Mutational analysis of a nanobody designed against a Corynebacterium kutscheri regulator

The binder covers a mostly helical surface of a predicted transcriptional regulator from Corynebacterium kutscheri. One side of this surface carries exposed glutamates, while the other mixes hydrophobic side chains with lysine and arginine and ends in a loop. The binder is a nanobody (VHH) of 114 residues. All structures and binding effects described here come from computation, and none is an experimental finding.

Target sequence: MRMYEDNDINNTLFNEEVVSAASEVFSMLADITRIKIILALSTHGELAVGTLAKVVNRRPPSVSQHLAKMRMLRIVLSRQEGTTVYYRLADEHASALVREALHQAEHTLIETSQIPGHHIGDQ

Starting nanobody sequence: QVQLVESGGGLVQAGGSLRLSCAASGSILFIIAMGWYRQAPGKQRELVAAINSDGNTFYADSVKGRFTLSRDNAKNTVYLQMNSLKPEDTAVYYCNVIGSGGYWGQGTQVTVSS

This is the structural model for those sequences.
């Protein structure tokens, strides 16, 4: 039992397919607009493209391009209702990764500030 | 890690066809999704077609029904078959991993004359 479980863990950690796919996920998340899209969907659940565009302050064609890429990587799911396409997060992984990245960024910015009372990220 | 090289562009009259190739330096089995982008002069680069490892596809509205993606894992190549070409399809075409960190090849020029 322990040997089988250890082998599964080692295969996961050093599986080149999984490592390569994880790199693609991180690269997808390395975009200001896509971070905002993930946060908006995490907060509001399911949103239409037009509403999402307003929330992230970008034009609908640009947001649609971002969502198409995110859907190809299975980060979001789409649902069509008439002429309107709605999007939601596929699961909680993308939002969890984004939250951890924001936490790390806030920590780094606070440390480089060194000014008492200067806080970023709590707003 | 995997390098991608575009080819197959050229000059073609409206209504014609071209097949673009995206050859990888290594296995494409590790790539979740690949796509073709295009950039016309003065315009932003846009995703025109993509295919993921599940076989799900995306086509921009401007190319639906005219462009077809296919993936040949044995040759580590993705193809874009472009039919019924229009002058507005004129652009430099790039292939890339959908999760790319921003590296782009030289692309392949497609010019469609009216």
């Amino acid at each position: 039992m322990r040997m089988y479980e250890d082998n599964d863990i080692n295969n996961t950690l050093f599986n080149e397919e999984v490592v390569s796919a994880a790199s693609e996920v991180f690269s997808m998340l390395a975009d200001i607009t896509r971070i905002k899209i993930i946060l908006a969907l995490s907060t509001h659940g399911e949103l239409a493209v037009g509403t999402l565009a307003k929330v992230v302050n970008r034009r609908p064609p640009s947001v649609s391009q971002h969502l198409a890429k995110m859907r190809m990587l299975r980060i979001v799911l789409s649902r069509q209702e008439g002429t309107t396409v709605y999007y939601r997060l596929a699961d909680e992984h993308a939002s969890a990764l984004v939250r951890e990245a924001l936490h790390q960024a806030e920590h780094t910015l606070i440390e480089t500030s060194q000014i008492p009372g200067h806080h970023i990220g709590d707003q | 890690q995997v390098q991608l090289v575009e080819s197959g562009g050229g000059l073609v009259q409206a209504g014609g066809s071209l097949r673009l190739s995206c050859a990888a330096s290594g296995s494409i089995l590790f790539i979740i999704a690949m796509g073709w982008y295009r950039q016309a002069p003065g315009k932003q680069r846009e995703l025109v077609a993509a295919i993921n490892s599940d076989g799900n596809t995306f086509y921009a509205d401007s190319v639906k029904g005219r462009f077809t993606l296919s993936r040949d894992n044995a040759k580590n190549t993705v193809y874009l078959q472009m039919n019924s070409l229009k002058p507005e399809d004129t652009a430099v075409y790039y292939c890339n991993v959908i999760g790319s960190g921003g590296y782009w090849g030289q692309g392949t020029q497609v010019t469609v004359s009216s």

Residues are numbered sequentially along each chain, without an antibody numbering scheme. In the starting model, the nanobody's CDR1 lies against target E17, A21 and E24 and reaches M72 and L73. CDR2 covers target A68, R71, M72 and R74, CDR3 spans both sides of the site, and framework residues Y37 and L47 rest on target K69. Each variant is made from, and compared with, the parent sequence, meaning the best design up to that point. All mutations are in the nanobody.

The mutation I to V at position 98, in CDR3, has a positive predicted effect. The isoleucine touches target K69, M72 and L73, whereas valine keeps K69 and L73 and gives up M72. Binder L47 and N52 also lose some packing. Fewer contacts do not explain a gain, although the shorter branched side chain may fit more easily. This variant becomes the parent sequence.

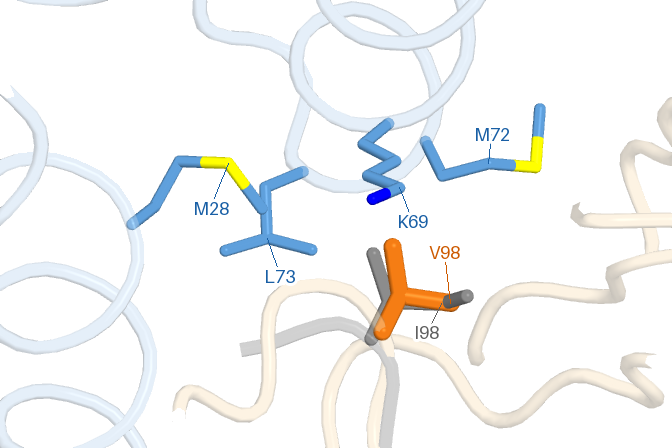
I to V at position 98 beside target M28, K69, M72 and L73, with the old side chain gray, the new one orange and target residues blue. These views use one predicted model apiece and draw its polar contacts as dashes; a bond that most other predictions lack is treated as absent in the text.

A variant combining L to S at position 29, in CDR1, with D to W at position 54, in CDR2, scores above the parent sequence. L29 has no stable contact, while serine sits against target E16. Tryptophan gives up the aspartate's salt bridge to target R74 but still lies against that residue, and aromatic rings generally pair well with arginine. Binder F30 gains contact with target A21, L47 and N52 recover their packing, and F58 loses contact with target M72. This comparison cannot divide the credit between the mutations, and both are carried forward.

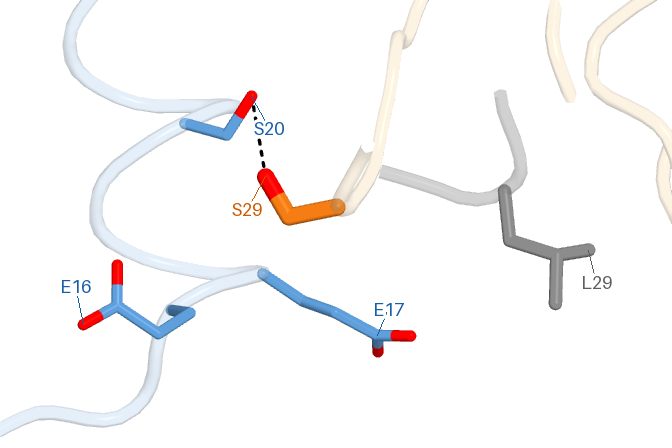
L to S at position 29 near target E16, E17 and S20, with the old binder overlaid on the new pose.

With F to Q at position 58, in CDR2, the nanobody is expected to be a much weaker binder. The phenylalanine ring rests on target A68, and with glutamine no reliable binding arrangement emerges. An alanine offers a small nonpolar surface, which a flexible amide probably covers poorly. F58 is retained.

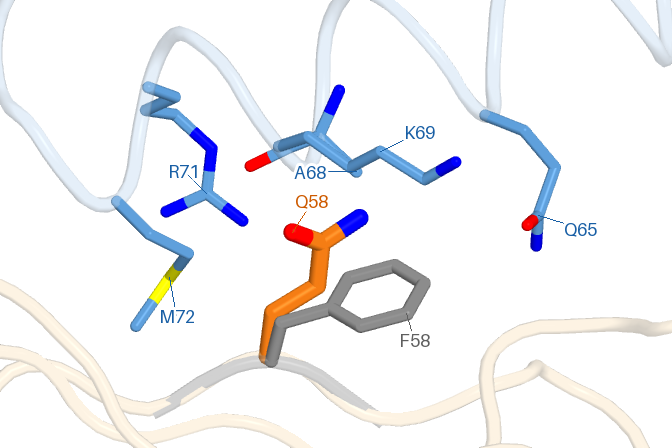
F to Q at position 58, placed on the parent pose near target A68, K69 and M72.

Changing N to A at position 52, also in CDR2, is computed to be strongly unfavorable. The asparagine both leans on target M72 and hydrogen-bonds to its backbone. Alanine is shorter and has no side-chain group for such a bond, which may be why the complex can no longer be modelled with confidence. The mutation is discarded.

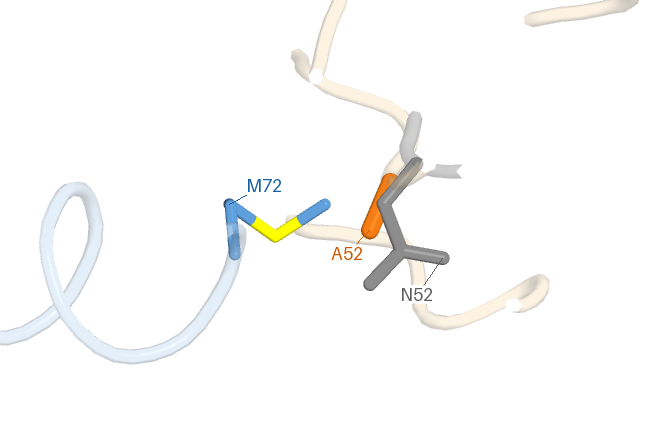
N to A at position 52, placed on the parent pose beside target M72.

The CDR3 mutation G to D at position 99 underperforms in silico by a wide margin. In the current parent sequence, the glycine backbone hydrogen-bonds to target R34. An aspartate might seem a natural partner for that arginine, yet the model finds no convincing placement for the variant. The loop may need glycine's small size or backbone freedom, and G99 stays.

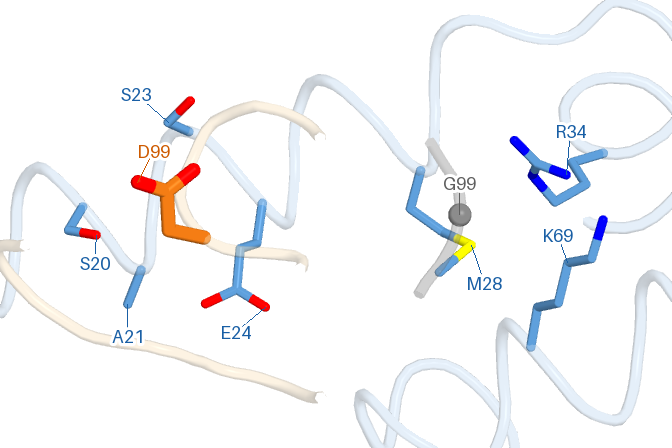
G to D at position 99, placed on the parent pose near target E24, M28 and R34.

Together, F to L at position 58 and V to S at position 98 have a large negative predicted effect. In the parent sequence, F58 covers target A68 and V98 now touches K69 and M72, while the variant has no dependable pose. Leucine removes an aromatic face from CDR2 and serine removes nonpolar surface from CDR3. Either could be responsible, and neither is kept.

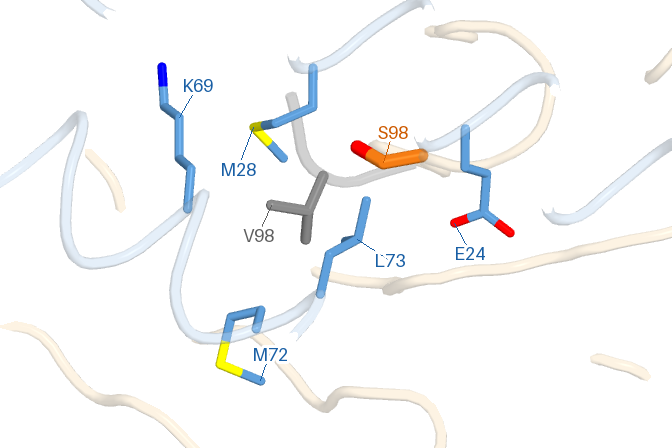
V to S at position 98, placed on the parent pose near target K69, M72 and L73.

A variant with G to W at position 99 scores far below the parent sequence. The tryptophan settles against target S27, M28 and L73, but the backbone hydrogen bond to R34 disappears. The new packing apparently cannot make up for the disturbance to CDR3. The failure of both a small acid and a large aromatic suggests that a side chain is itself the problem, so glycine remains.

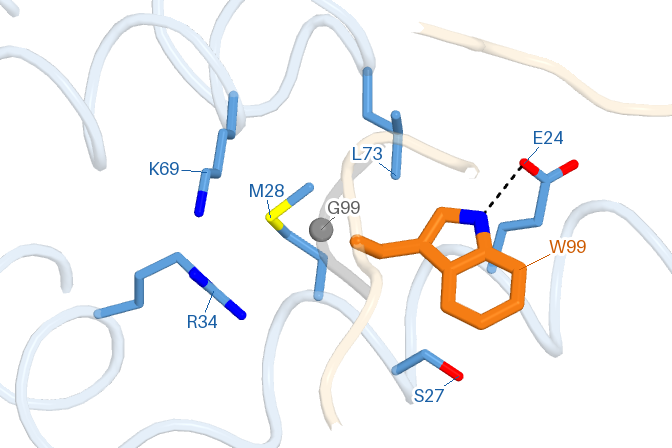
G to W at position 99 among target S27, M28, R34 and L73.

Substituting V to F at position 98 is computed to be unfavorable. The ring keeps the valine's contacts with target K69 and M72 and extends to M28 and L73. More contact again fails to help: valine is preferred to both larger residues, isoleucine and phenylalanine, which suggests that room is limited. V98 is retained.

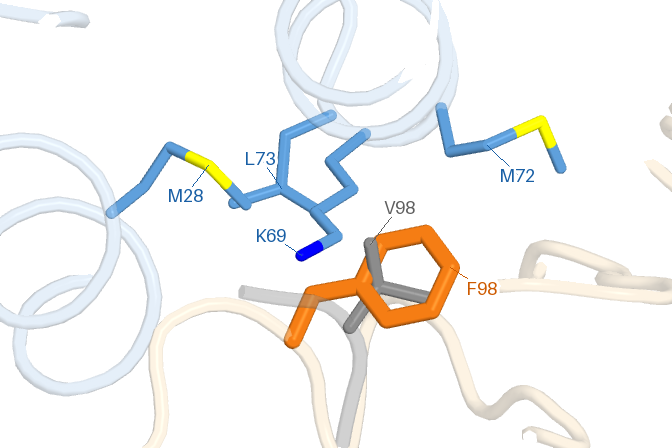
V to F at position 98 among target M28, K69, M72 and L73.

The neighboring CDR3 mutation, V to N at position 97, leaves the prediction essentially unchanged. Valine and asparagine both only graze target E24, and the variant loses a backbone hydrogen bond between binder A33 and E24. So marginal a contact seems to tolerate a polar residue of similar size. With nothing gained, the parent sequence stands.

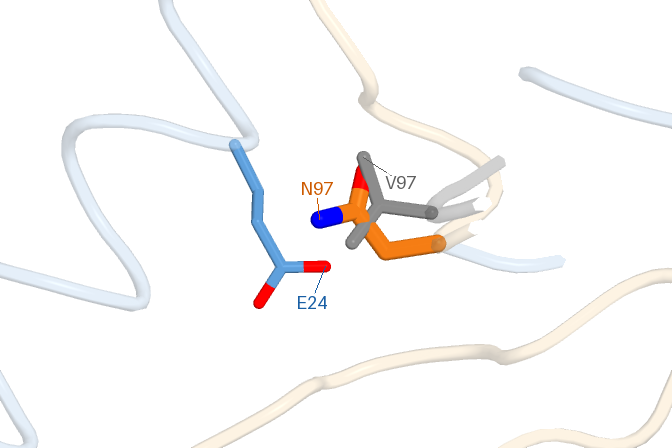
V to N at position 97 beside target E24.

Pairing A to N at position 33, in CDR1, with G to Y at position 99 gives what is expected to be a far weaker binder. A33 touches target M72 and hydrogen-bonds through its backbone to E24, while G99 bonds to R34. The variant cannot be placed reliably. Both mutations add bulk, but the earlier results at position 99 suggest that tyrosine alone could suffice, leaving the effect of N33 unknown. Both are dropped.

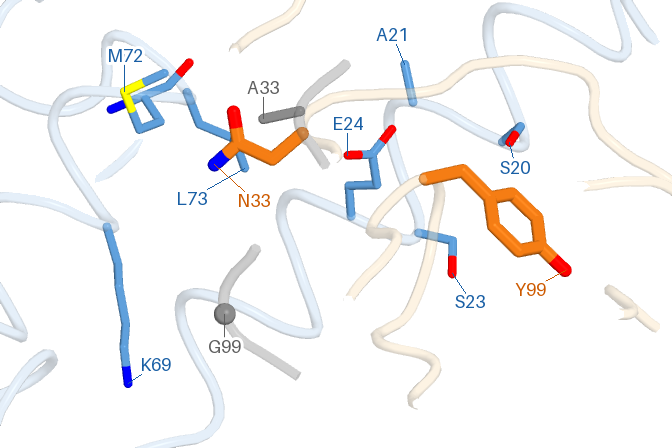
A to N at position 33 and G to Y at position 99, placed on the parent pose near target E24, M72 and L73.

The combination of F to I at position 30, in CDR1, and W to D at position 54 markedly underperforms in silico. F30 lies across target E17 and A21 with a backbone hydrogen bond to S20, and W54 rests against R74. Without these aromatic rings, no trustworthy complex is obtained. The loss cannot be assigned to either mutation from this comparison, and neither is adopted.

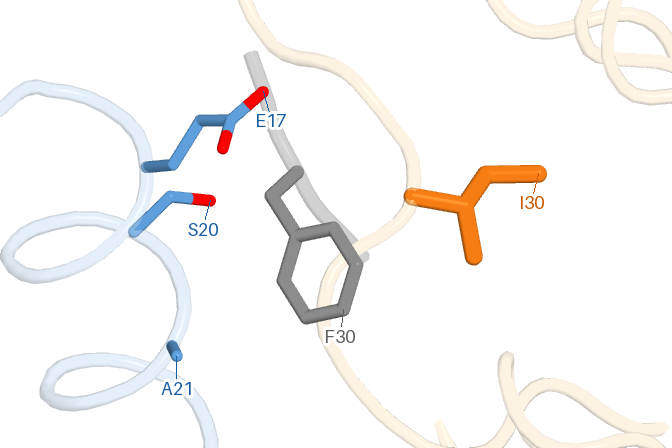
F to I at position 30, placed on the parent pose near target E17, S20 and A21.

For F to H at position 58, the predicted effect is strongly negative. Histidine keeps a flat ring where phenylalanine meets target A68, but the binding mode becomes uncertain. As glutamine also fails, a ring of the size and hydrophobicity of phenylalanine appears to matter. The parent sequence is unchanged.

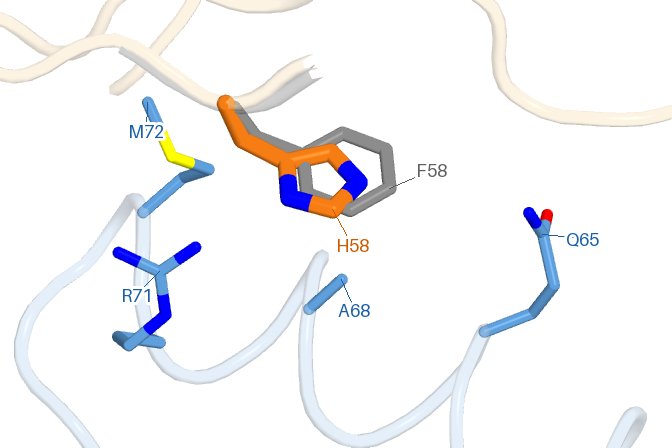
F to H at position 58, placed on the parent pose near target A68, R71 and M72.

A variant with F to W at position 30 scores about level with the parent sequence. Tryptophan keeps the contact with target E17 and the backbone hydrogen bond to S20, while exchanging A21 for E16. This edge of the site seems to have room for either aromatic residue. The exchange brings no advantage, so F30 stays.

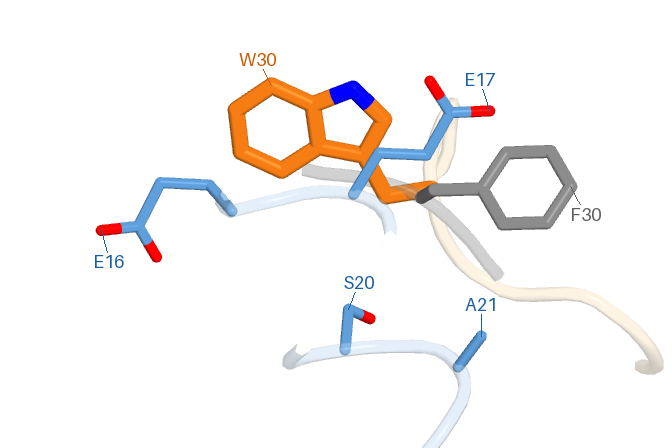
F to W at position 30 beside target E16, E17, S20 and A21.

The mutation V to G at position 97 is computed to be highly unfavorable. Valine makes only glancing contact with target E24, yet the glycine variant has no well-defined pose. The contacts do not explain this. Since asparagine is tolerated, a side chain may be needed mainly to hold the base of CDR3 in shape, and valine is kept.

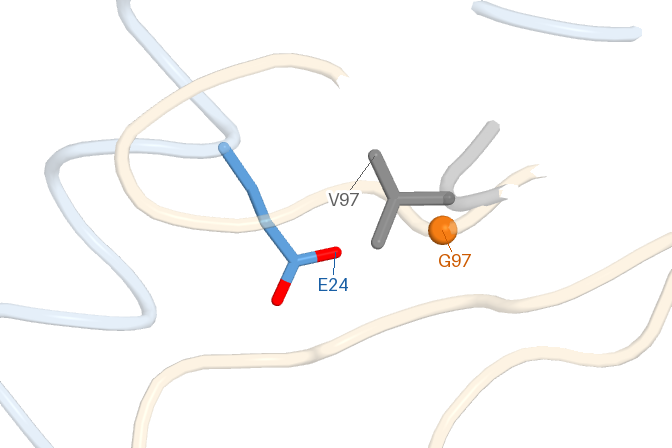
V to G at position 97, placed on the parent pose beside target E24.

Introducing F to Y at position 58 along with G to V at position 99 produces a variant that scores well below the parent sequence, a large drop. The contact of F58 with target A68 and the bond from G99 to R34 give way to an unresolved interface. Tyrosine adds only a hydroxyl, but it accompanies a change at the sensitive glycine and cannot be judged separately. Neither mutation is carried forward.

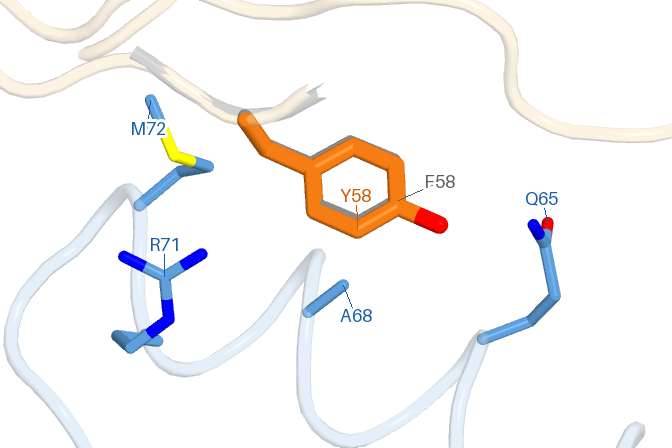
F to Y at position 58, placed on the parent pose near target Q65, A68 and R71.

With N to E at position 56, in CDR2, the nanobody outperforms the parent sequence in silico. The asparagine's hydrogen bond to target R74 becomes a salt bridge, so the arginine now has an acidic partner as well as the ring of W54. Binder T57 gains a backbone hydrogen bond to target R71, and G99 gains one to S27. Charge complementarity is the likely source of the improvement, and this variant becomes the parent sequence.

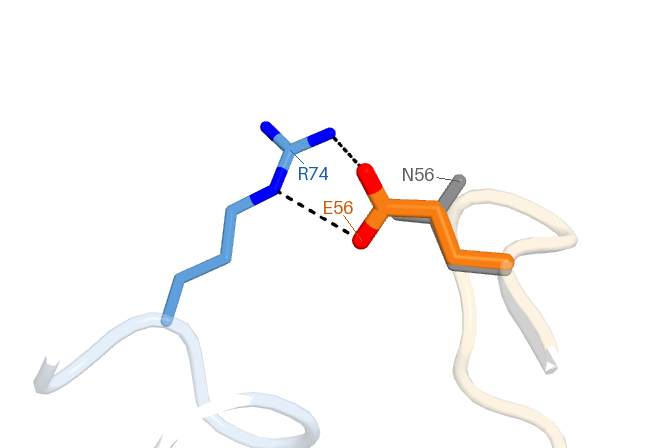
N to E at position 56 beside target R74.

Reverting W to D at position 54, this time alone, has a large negative predicted effect. The tryptophan's contact with target R74 is lost, and the nanobody adopts a different pose in which the aspartate hydrogen-bonds to target N57. This isolates the value of W54 in a sequence that contains E56. The ring may help hold CDR2 on the arginine, and a second acid so near E56 may also be repelled. W54 is retained.

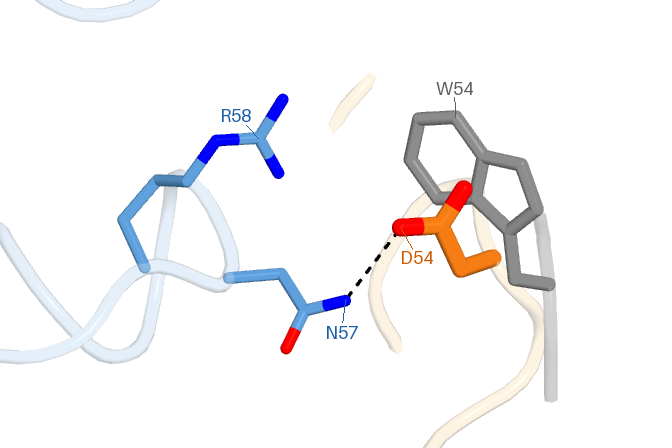
W to D at position 54 near target N57 and R58, with the old binder overlaid on the new pose.

A variant with E to Y at position 56 is expected to be a much weaker binder. Tyrosine cannot form the salt bridge to target R74, and the model no longer settles on a credible complex. Lost charge is probably only part of the reason, because neutral asparagine supports the interface; the bulky ring may also fit poorly. E56 stays.

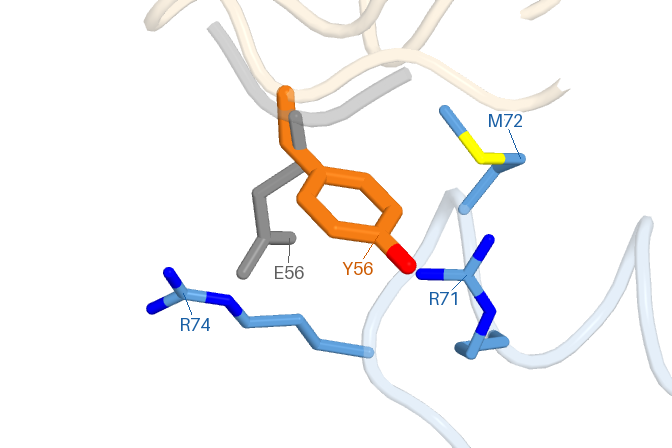
E to Y at position 56, placed on the parent pose near target R71, M72 and R74.

The pair E to S at position 56 and G to S at position 99 is computed to be strongly unfavorable. In the parent sequence, E56 pairs with target R74 and the G99 backbone bonds to S27, whereas the variant's placement is unreliable. The mutations remove a charge and add a side chain where none has been tolerated, but their effects cannot be separated. Both are rejected.

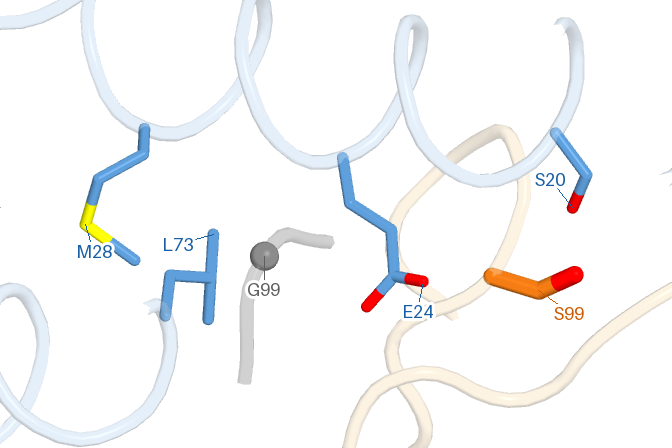
G to S at position 99, placed on the parent pose near target S20, E24 and M28.

The best design overall carries L to S at position 29, D to W at position 54, N to E at position 56 and I to V at position 98. It far outperforms the starting nanobody in silico, and its interface is modelled with confidence.

Final nanobody sequence: QVQLVESGGGLVQAGGSLRLSCAASGSISFIIAMGWYRQAPGKQRELVAAINSWGETFYADSVKGRFTLSRDNAKNTVYLQMNSLKPEDTAVYYCNVVGSGGYWGQGTQVTVSS

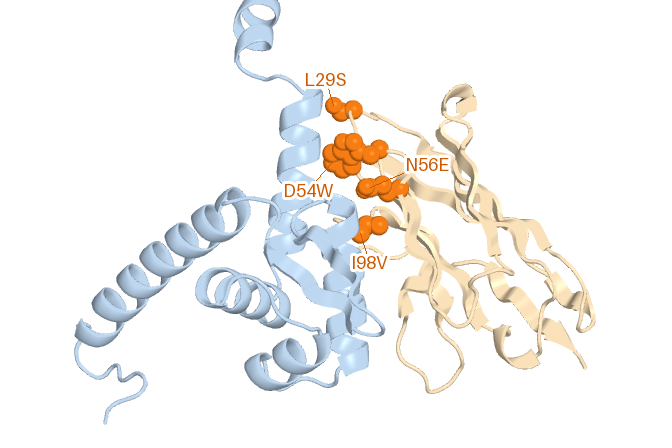
The final complex, with the target pale blue, the binder pale orange and the side chains that differ from the start as orange spheres.

For this target, the predictions favor a CDR2 that meets target R74 with a tryptophan at binder position 54 and a glutamate at 56. They also favor asparagine at 52, hydrogen-bonded to the backbone of target M72, and phenylalanine at 58 over target A68. In CDR3, they favor a compact valine at 98 against target K69 and L73, glycine at 99, and a modest side chain such as valine or asparagine at 97. In CDR1, either phenylalanine or tryptophan at 30 suits the helix around target E17, while serine at 29 is compatible but has no isolated benefit. The predictions argue against polar replacements for F58, alanine at 52, tyrosine at 56, aspartate at 54 alongside E56, and glycine at 97. Extra bulk at 98 and 99 is also best avoided, even where it adds contact with the target.